The starting design is a 113-residue nanobody that lies across strands and loops of its target, the ribosomal silencing factor RsfS from Bacillota, using all three CDR loops and part of its framework.

Target sequence: MWMSELLQVVVNAVDDKKANQILVLDMHEVNPWIDYFVVCDAQSLRQVHAIADNAVEQAEKAGFYVDHVEGGEESDWLLVDCGSVVVHVFSADARQVYQLERLWADKIVKR

Starting nanobody: QVQLQESGGGLVQAGGSLRLSCAASGNIRSIRVLGWYRQAPGKEREFVAAIFRVGIPFYADSVKGRFTISRDNAKNTVYLQMNSLKPEDTAVYYCASLPSDYWGQGTQVTVSS

This is the structural model for those sequences.
């Protein structure tokens, strides 16, 4: 199945920065405004920020609007709001605390 | 800017229930997730529960099955229903925007044995 251009850009962007455990959650049946969540983690806060920054940069270069990034410089979870695609970048520890993908296990997109 | 105001804290017996409220005002359209943290004296702040604007909740393991978070978007208010309360739930509970750093002032919950 063909994925949206925005989703492909974002997944490639987080992968380019070596994000761990990249998951795509199909949110179409859950929410009329969000098509996908992209969930990933990294081992350091520096890498968490680098992943989020690259997602922003590559989405904007491809002509998509990035609404905002939530999370401060010391945050172990950054949320990149690209509208229909929302990227969640966690530290490895924070991913265990929040466990977003456990709530959405039946929405994980298979490759 | 976003302002968050908690209410509903108090003293309750173990096994009892409380409902906390968090009213959000200001530029709330930019906030996708609202949630609750708590901090007991001498301890670090810990995540409790959060809910997406679209009504999807998630919980810390320590409160699953006992606490329920809900959201009334018309009132820009998030609720935390706390049931089967235990003394270890005693803390100041903070409403927060997630993952951003807007915080309420906190409301005290004290659970007596």

Numbering is sequential along each chain. In CDR1, binder S30 and R32 make backbone hydrogen bonds to target H68 and E70. CDR2 covers a largely hydrophobic surface, CDR3 rests around target W77, and framework residues Y37 and F47 meet target Y98. All structures and binding effects here are computed, and experiments would be needed to confirm them. Each trial is compared with the reference, the best design so far.

Trial 1. How does swapping I to R at position 56 affect recognition of the target? This CDR2 isoleucine sits against target V30 and W104.

Prediction: Recognition suffers, and the starting design remains the reference. The variant has no reliable pose, but a charged side chain probably suits these hydrophobic neighbours poorly.

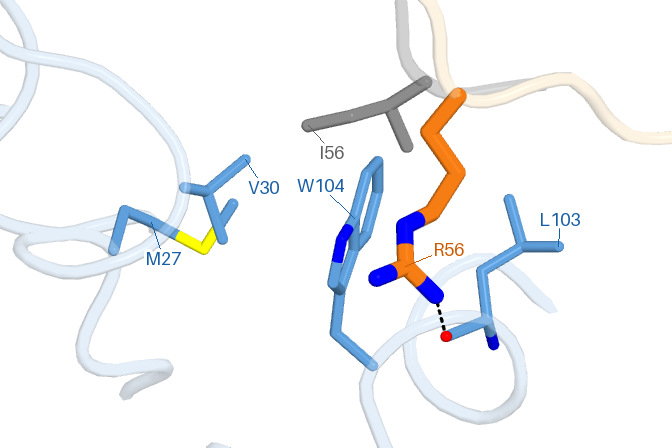
I to R at position 56, with the old side chain gray, the new one orange, and target M27, V30, L103 and W104 blue. Each close-up shows one of several predicted models, with close polar atoms joined by dashes; a bond that most other predictions lack is treated as absent in the text.

Trial 2. With I to L at position 31 and Y to F at position 59, would the complex be more or less stable? I31 in CDR1 grazes target E70, while Y59 in CDR2 has no steady partner.

Prediction: More stable, and both swaps enter the reference. Binder L31 still only grazes E70, but F59 meets target L103. Binder V33, V54 and I56 also gain contacts with target W77, I34 and M27, respectively. Losing the hydroxyl may help ring 59 settle against leucine, though neither swap is tested alone.

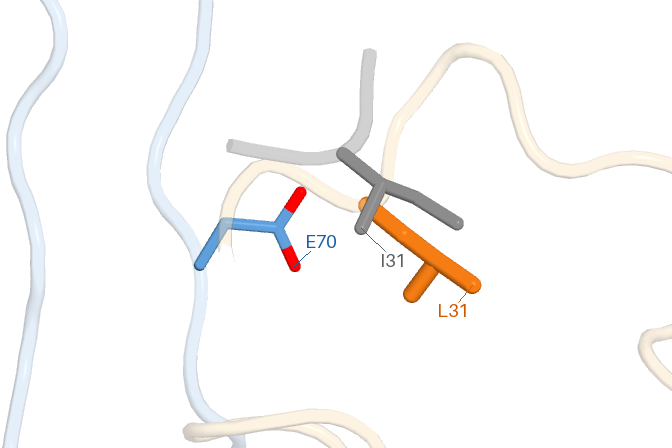
I to L at position 31, beside target E70.

Trial 3. Do F to L at position 58 and P to W at position 99 together gain affinity? F58 in CDR2 touches target W77, Y98 and L100; P99 in CDR3 touches target E70, G71, W77 and L79.

Prediction: No, modelled affinity falls sharply, and the pair is dropped. No dependable pose emerges. Leucine may underfill one site or tryptophan may crowd the other.

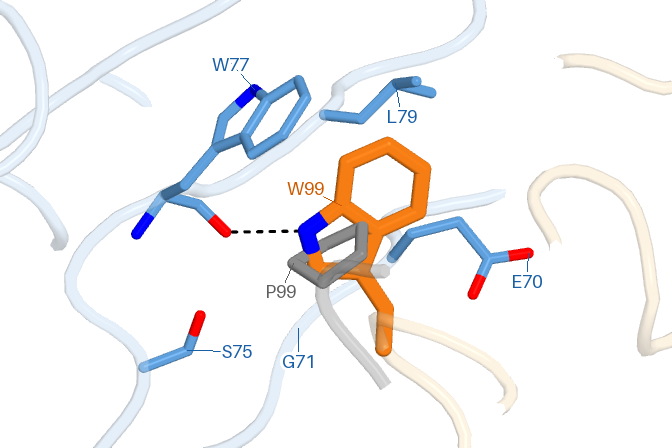
P to W at position 99, with target E70, G71, S75, W77 and L79.

Trial 4. True or false: F to S at position 58 strengthens binding. The binder's ring lies against target W77, Y98 and L100.

Prediction: False; computed binding gets far weaker, so F58 stays. The variant cannot be placed with confidence. Small, polar serine presumably cannot replace the broad nonpolar face that phenylalanine offers these residues.

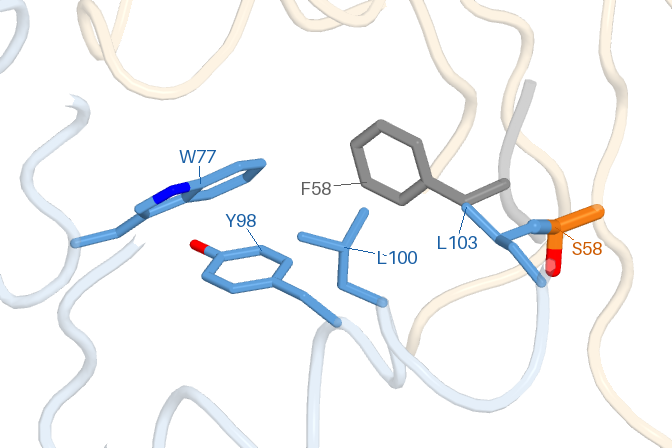
F to S at position 58, with target W77, Y98, L100 and L103.

Trial 5. What consequence does I to L at position 56 have for binding? In the reference, this isoleucine reaches target M27, V30, N31, F37 and W104.

Prediction: Binding is expected to weaken, and I56 stays. Leucine keeps target V30, N31 and W104 but loses M27 and F37, although binder F58 picks up target L103. The two side chains are equal in size and both hydrophobic, so where they branch probably matters.

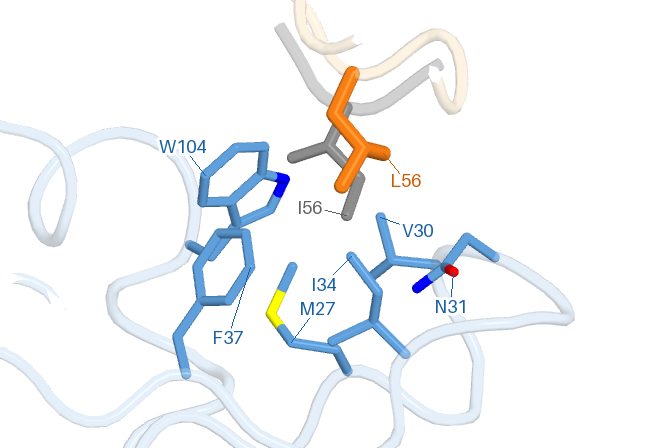
I to L at position 56, with target M27, V30, N31, I34, F37 and W104.

Trial 6. What verdict would you give I to T at position 56 with L to Y at position 98? Binder I56 occupies the patch around target V30 and W104, and L98 in CDR3 leans on target W77 and Y98.

Prediction: Strongly unfavourable; modelled binding drops steeply, and neither swap is kept. With no trustworthy pose, the cause is uncertain. Threonine brings polarity to a hydrophobic patch, while tyrosine may be too bulky for its site.

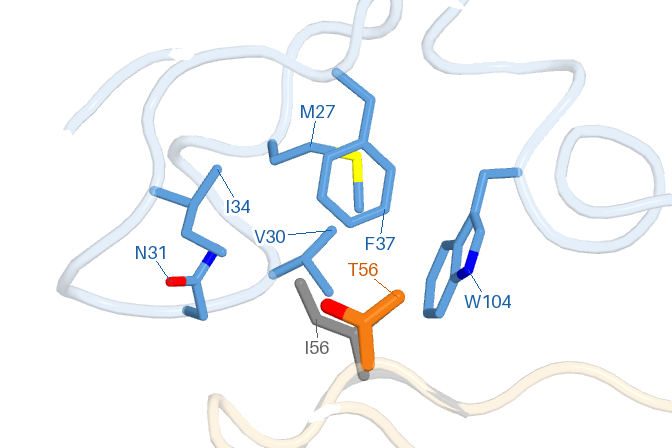
I to T at position 56, laid onto the reference pose, with target M27, V30, N31, I34, F37 and W104.

Trial 7. How is recognition affected by L to I at position 31 with L to F at position 98? Binder L31 brushes target E70, and binder L98 contacts target W77 and Y98.

Prediction: Recognition suffers badly, and the reference stands. No clear pose is found. Both variants with a ring at binder position 98 fare poorly, which suggests limited room, but each carries a second swap.

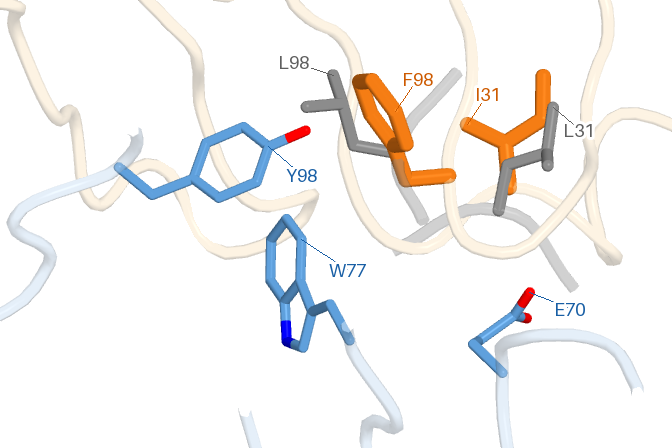
L to F at position 98 and L to I at position 31, laid onto the reference pose, with target E70, W77 and Y98.

Trial 8. If D to K at position 101 went into the binder, would the complex be more or less stable? This CDR3 aspartate makes no lasting target contact.

Prediction: More stable, and K101 joins the reference. The lysine lightly touches target D76 and Y98, while binder P99 loses target G71. With so little direct contact, the likely benefit is electrostatic: a positive charge replaces a negative one near the acidic D76.

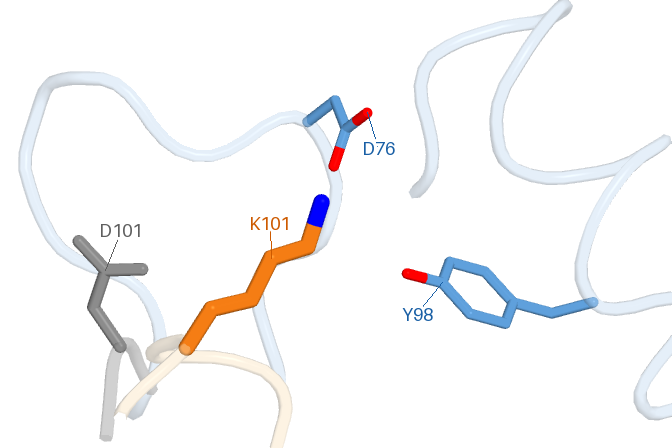
D to K at position 101, with target D76 and Y98.

Trial 9. Is V to I at position 33, paired with I to L at position 56, a gain-of-affinity change? V33 in CDR1 now only skims target W77 and L79; binder I56 contacts target M27, V30, F37 and W104.

Prediction: No, computed affinity falls, and the pair is set aside. Binder I33 settles against W77 and L79, but L56 again loses M27 and F37. Among other shifts, a salt bridge from binder R32 to target E70 disappears. Given trial 5, L56 is the likelier cause.

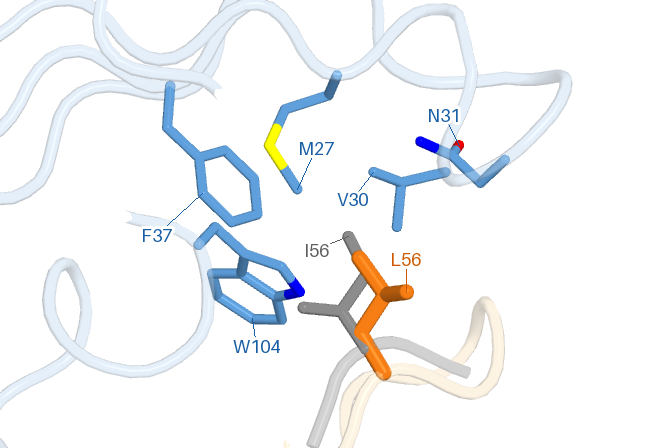
I to L at position 56, with target M27, V30, N31, F37 and W104.

Trial 10. True or false: L to Y at position 31 with F to L at position 59 strengthens binding. Binder L31 currently has no steady partner, and F59 rests on target L103.

Prediction: False; expected binding is much weaker, and the reference is unchanged. No reliable pose shows why. Leucine may fail to reach L103, or tyrosine may disturb CDR1.

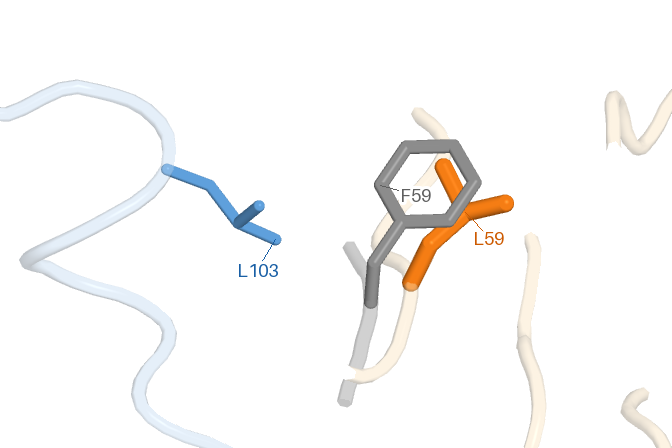
F to L at position 59, beside target L103.

Trial 11. What consequence do F to Y at position 52 and K to D at position 101 have for binding? F52 in CDR2 lies against target F37, H88 and L100, while binder K101 brushes target D76 and Y98.

Prediction: Modelled binding becomes far weaker, and both swaps are discarded. Binder Y52 only grazes target I34 and L79, and D101 has no steady contact. Binder F59 loses target L103, and R32 loses its bridge to target E70. Undoing trial 8 probably contributes, and the added hydroxyl may also displace the ring.

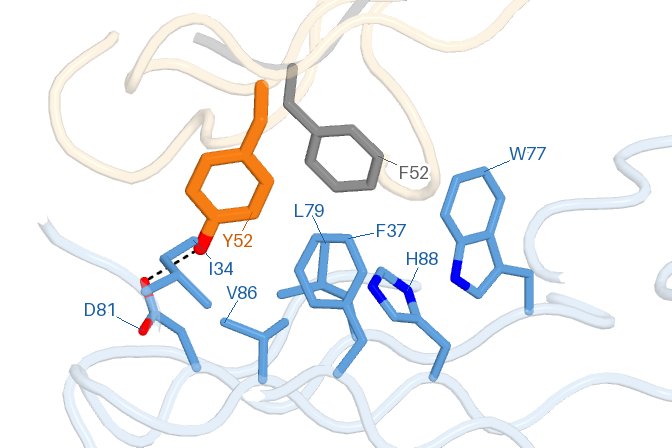
F to Y at position 52, with target I34, F37, W77, L79, D81, V86 and H88.

Trial 12. What verdict would you give S to T at position 30 with F to D at position 52? Binder S30 has no steady contact in the reference; F52 touches target F37, H88 and L100.

Prediction: Favourable; computed binding goes up, and both swaps enter the reference. Binder T30 lies against target H68 and makes a backbone hydrogen bond to it. Binder R32 trades its salt bridge with target E70 for a backbone hydrogen bond and gains target V86. Binder D52 scarcely reaches target I34 and F37, so its contacts explain no gain. A better seated CDR1 may outweigh the lost ring, but the two effects cannot be separated.

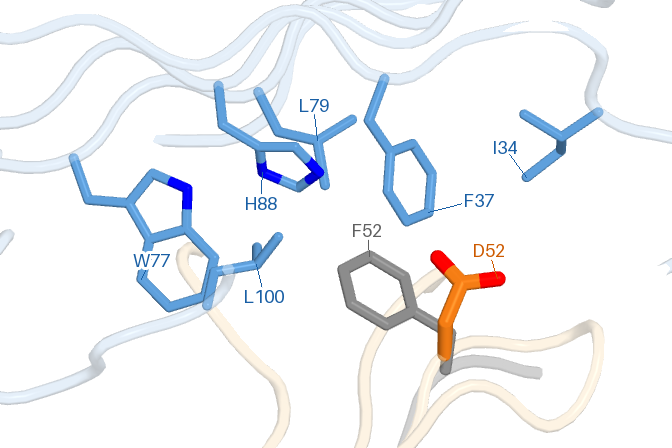
F to D at position 52, with target I34, F37, W77, L79, H88 and L100.

Trial 13. What happens to recognition with T to S at position 30 and F to L at position 58? Binder T30 holds target H68, and F58 meets target W77, Y98 and L100.

Prediction: Recognition suffers greatly, and the reference holds. The pose is uncertain. Every replacement of F58 accompanies a large loss, which points to a need for its ring, though removing T30 may contribute.

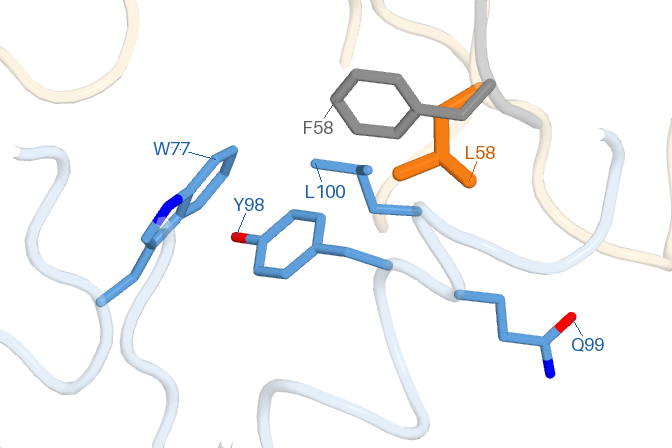
F to L at position 58, laid onto the reference pose, with target W77, Y98, Q99 and L100.

Trial 14. Would L to K at position 31 with R to L at position 32 make the complex more or less stable? Binder L31 grazes target E70. Binder R32 makes a backbone hydrogen bond to E70, touches target L79 and V86, and forms a salt bridge with target D81.

Prediction: Much less stable, so neither swap is kept. No convincing pose emerges. Leucine cannot pair with D81, a plausible cause, although the new lysine may share responsibility.

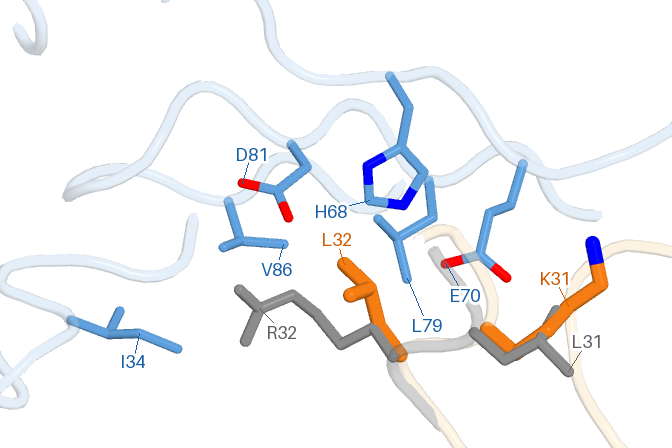
R to L at position 32 and L to K at position 31, laid onto the reference pose, with target I34, H68, E70, L79, D81 and V86.

Trial 15. Do P to S at position 99 and S to E at position 100 raise affinity? In CDR3, P99 sits against target E70, W77 and L79, and S100 just reaches E70.

Prediction: No, expected affinity drops sharply, and the reference remains. The variant cannot be placed reliably. Losing proline may loosen the loop and its packing, and glutamate may repel target E70.

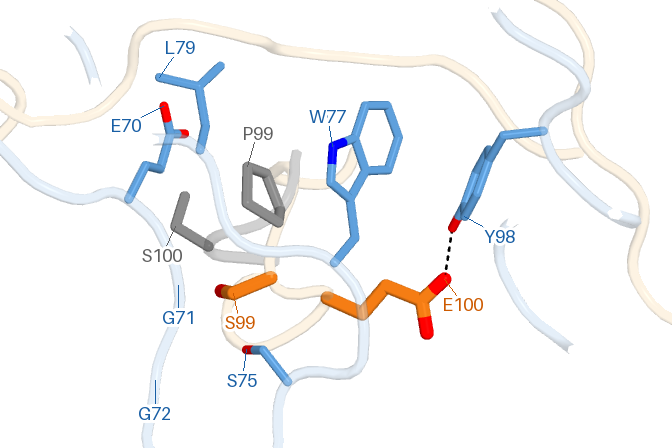
P to S at position 99 and S to E at position 100, with target E70, G71, G72, S75, W77, L79 and Y98.

Trial 16. True or false: V to I at position 33 alone strengthens binding. The binder's valine makes only glancing contact with target L79.

Prediction: True, modelled binding improves, and I33 is kept. It presses against target W77 and L79, while binder P99 regains target G71. The extra carbon probably fills a small hydrophobic gap, which supports attributing the loss in trial 9 to L56.

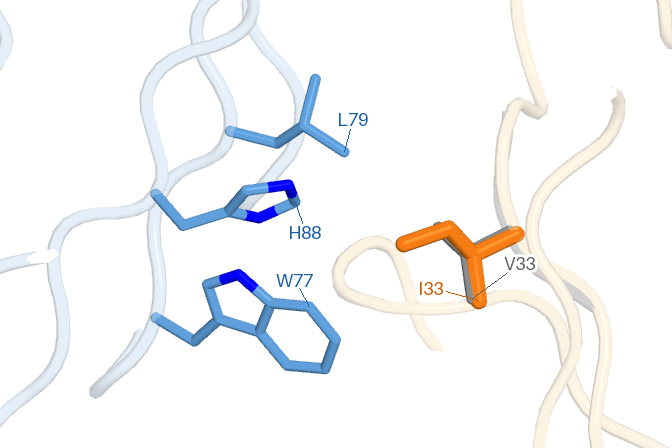
V to I at position 33, with target W77, L79 and H88.

The best design overall comes from trial 16 and carries T30, L31, I33, D52, F59 and K101. It is predicted to bind far better than the start, with a confidently modelled interface.

Final nanobody: QVQLQESGGGLVQAGGSLRLSCAASGNIRTLRILGWYRQAPGKEREFVAAIDRVGIPFFADSVKGRFTISRDNAKNTVYLQMNSLKPEDTAVYYCASLPSKYWGQGTQVTVSS

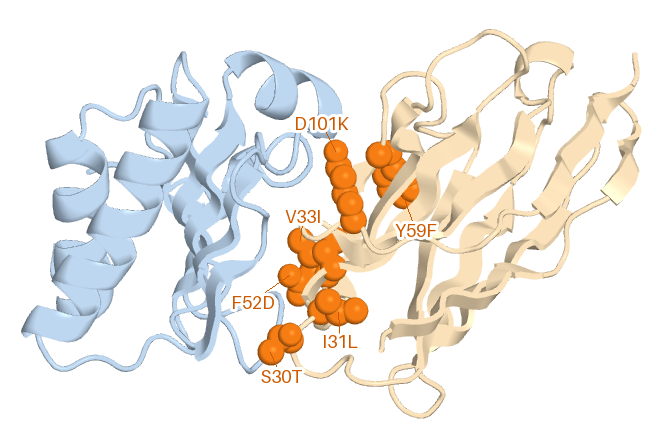
The whole final complex, with the target pale blue, the binder pale orange, and side chains that differ from the start as orange spheres.

The predictions favour a binder that covers the hydrophobic surface around target W77, L79 and Y98 with closely fitting side chains: an aromatic ring at position 58, isoleucine at 33 and, on evidence from paired swaps only, leucine at 98 and proline at 99. Isoleucine at 56 suits the patch formed by target M27, V30, F37 and W104, and binder F59 adds contact with target L103.

They also favour positive charge near the target's acidic residues, with binder R32 at target D81 and binder K101 near target D76, plus backbone hydrogen bonds from CDR1 to target H68 and E70. Binder position 52 can do without a ring, at least alongside T30. The predictions argue against shrinking F58 or replacing I56, even with leucine. Less certainly, they discourage rings at binder position 98, tyrosine at 52, acidic residues at 100 and 101, and losing R32, F59 or P99.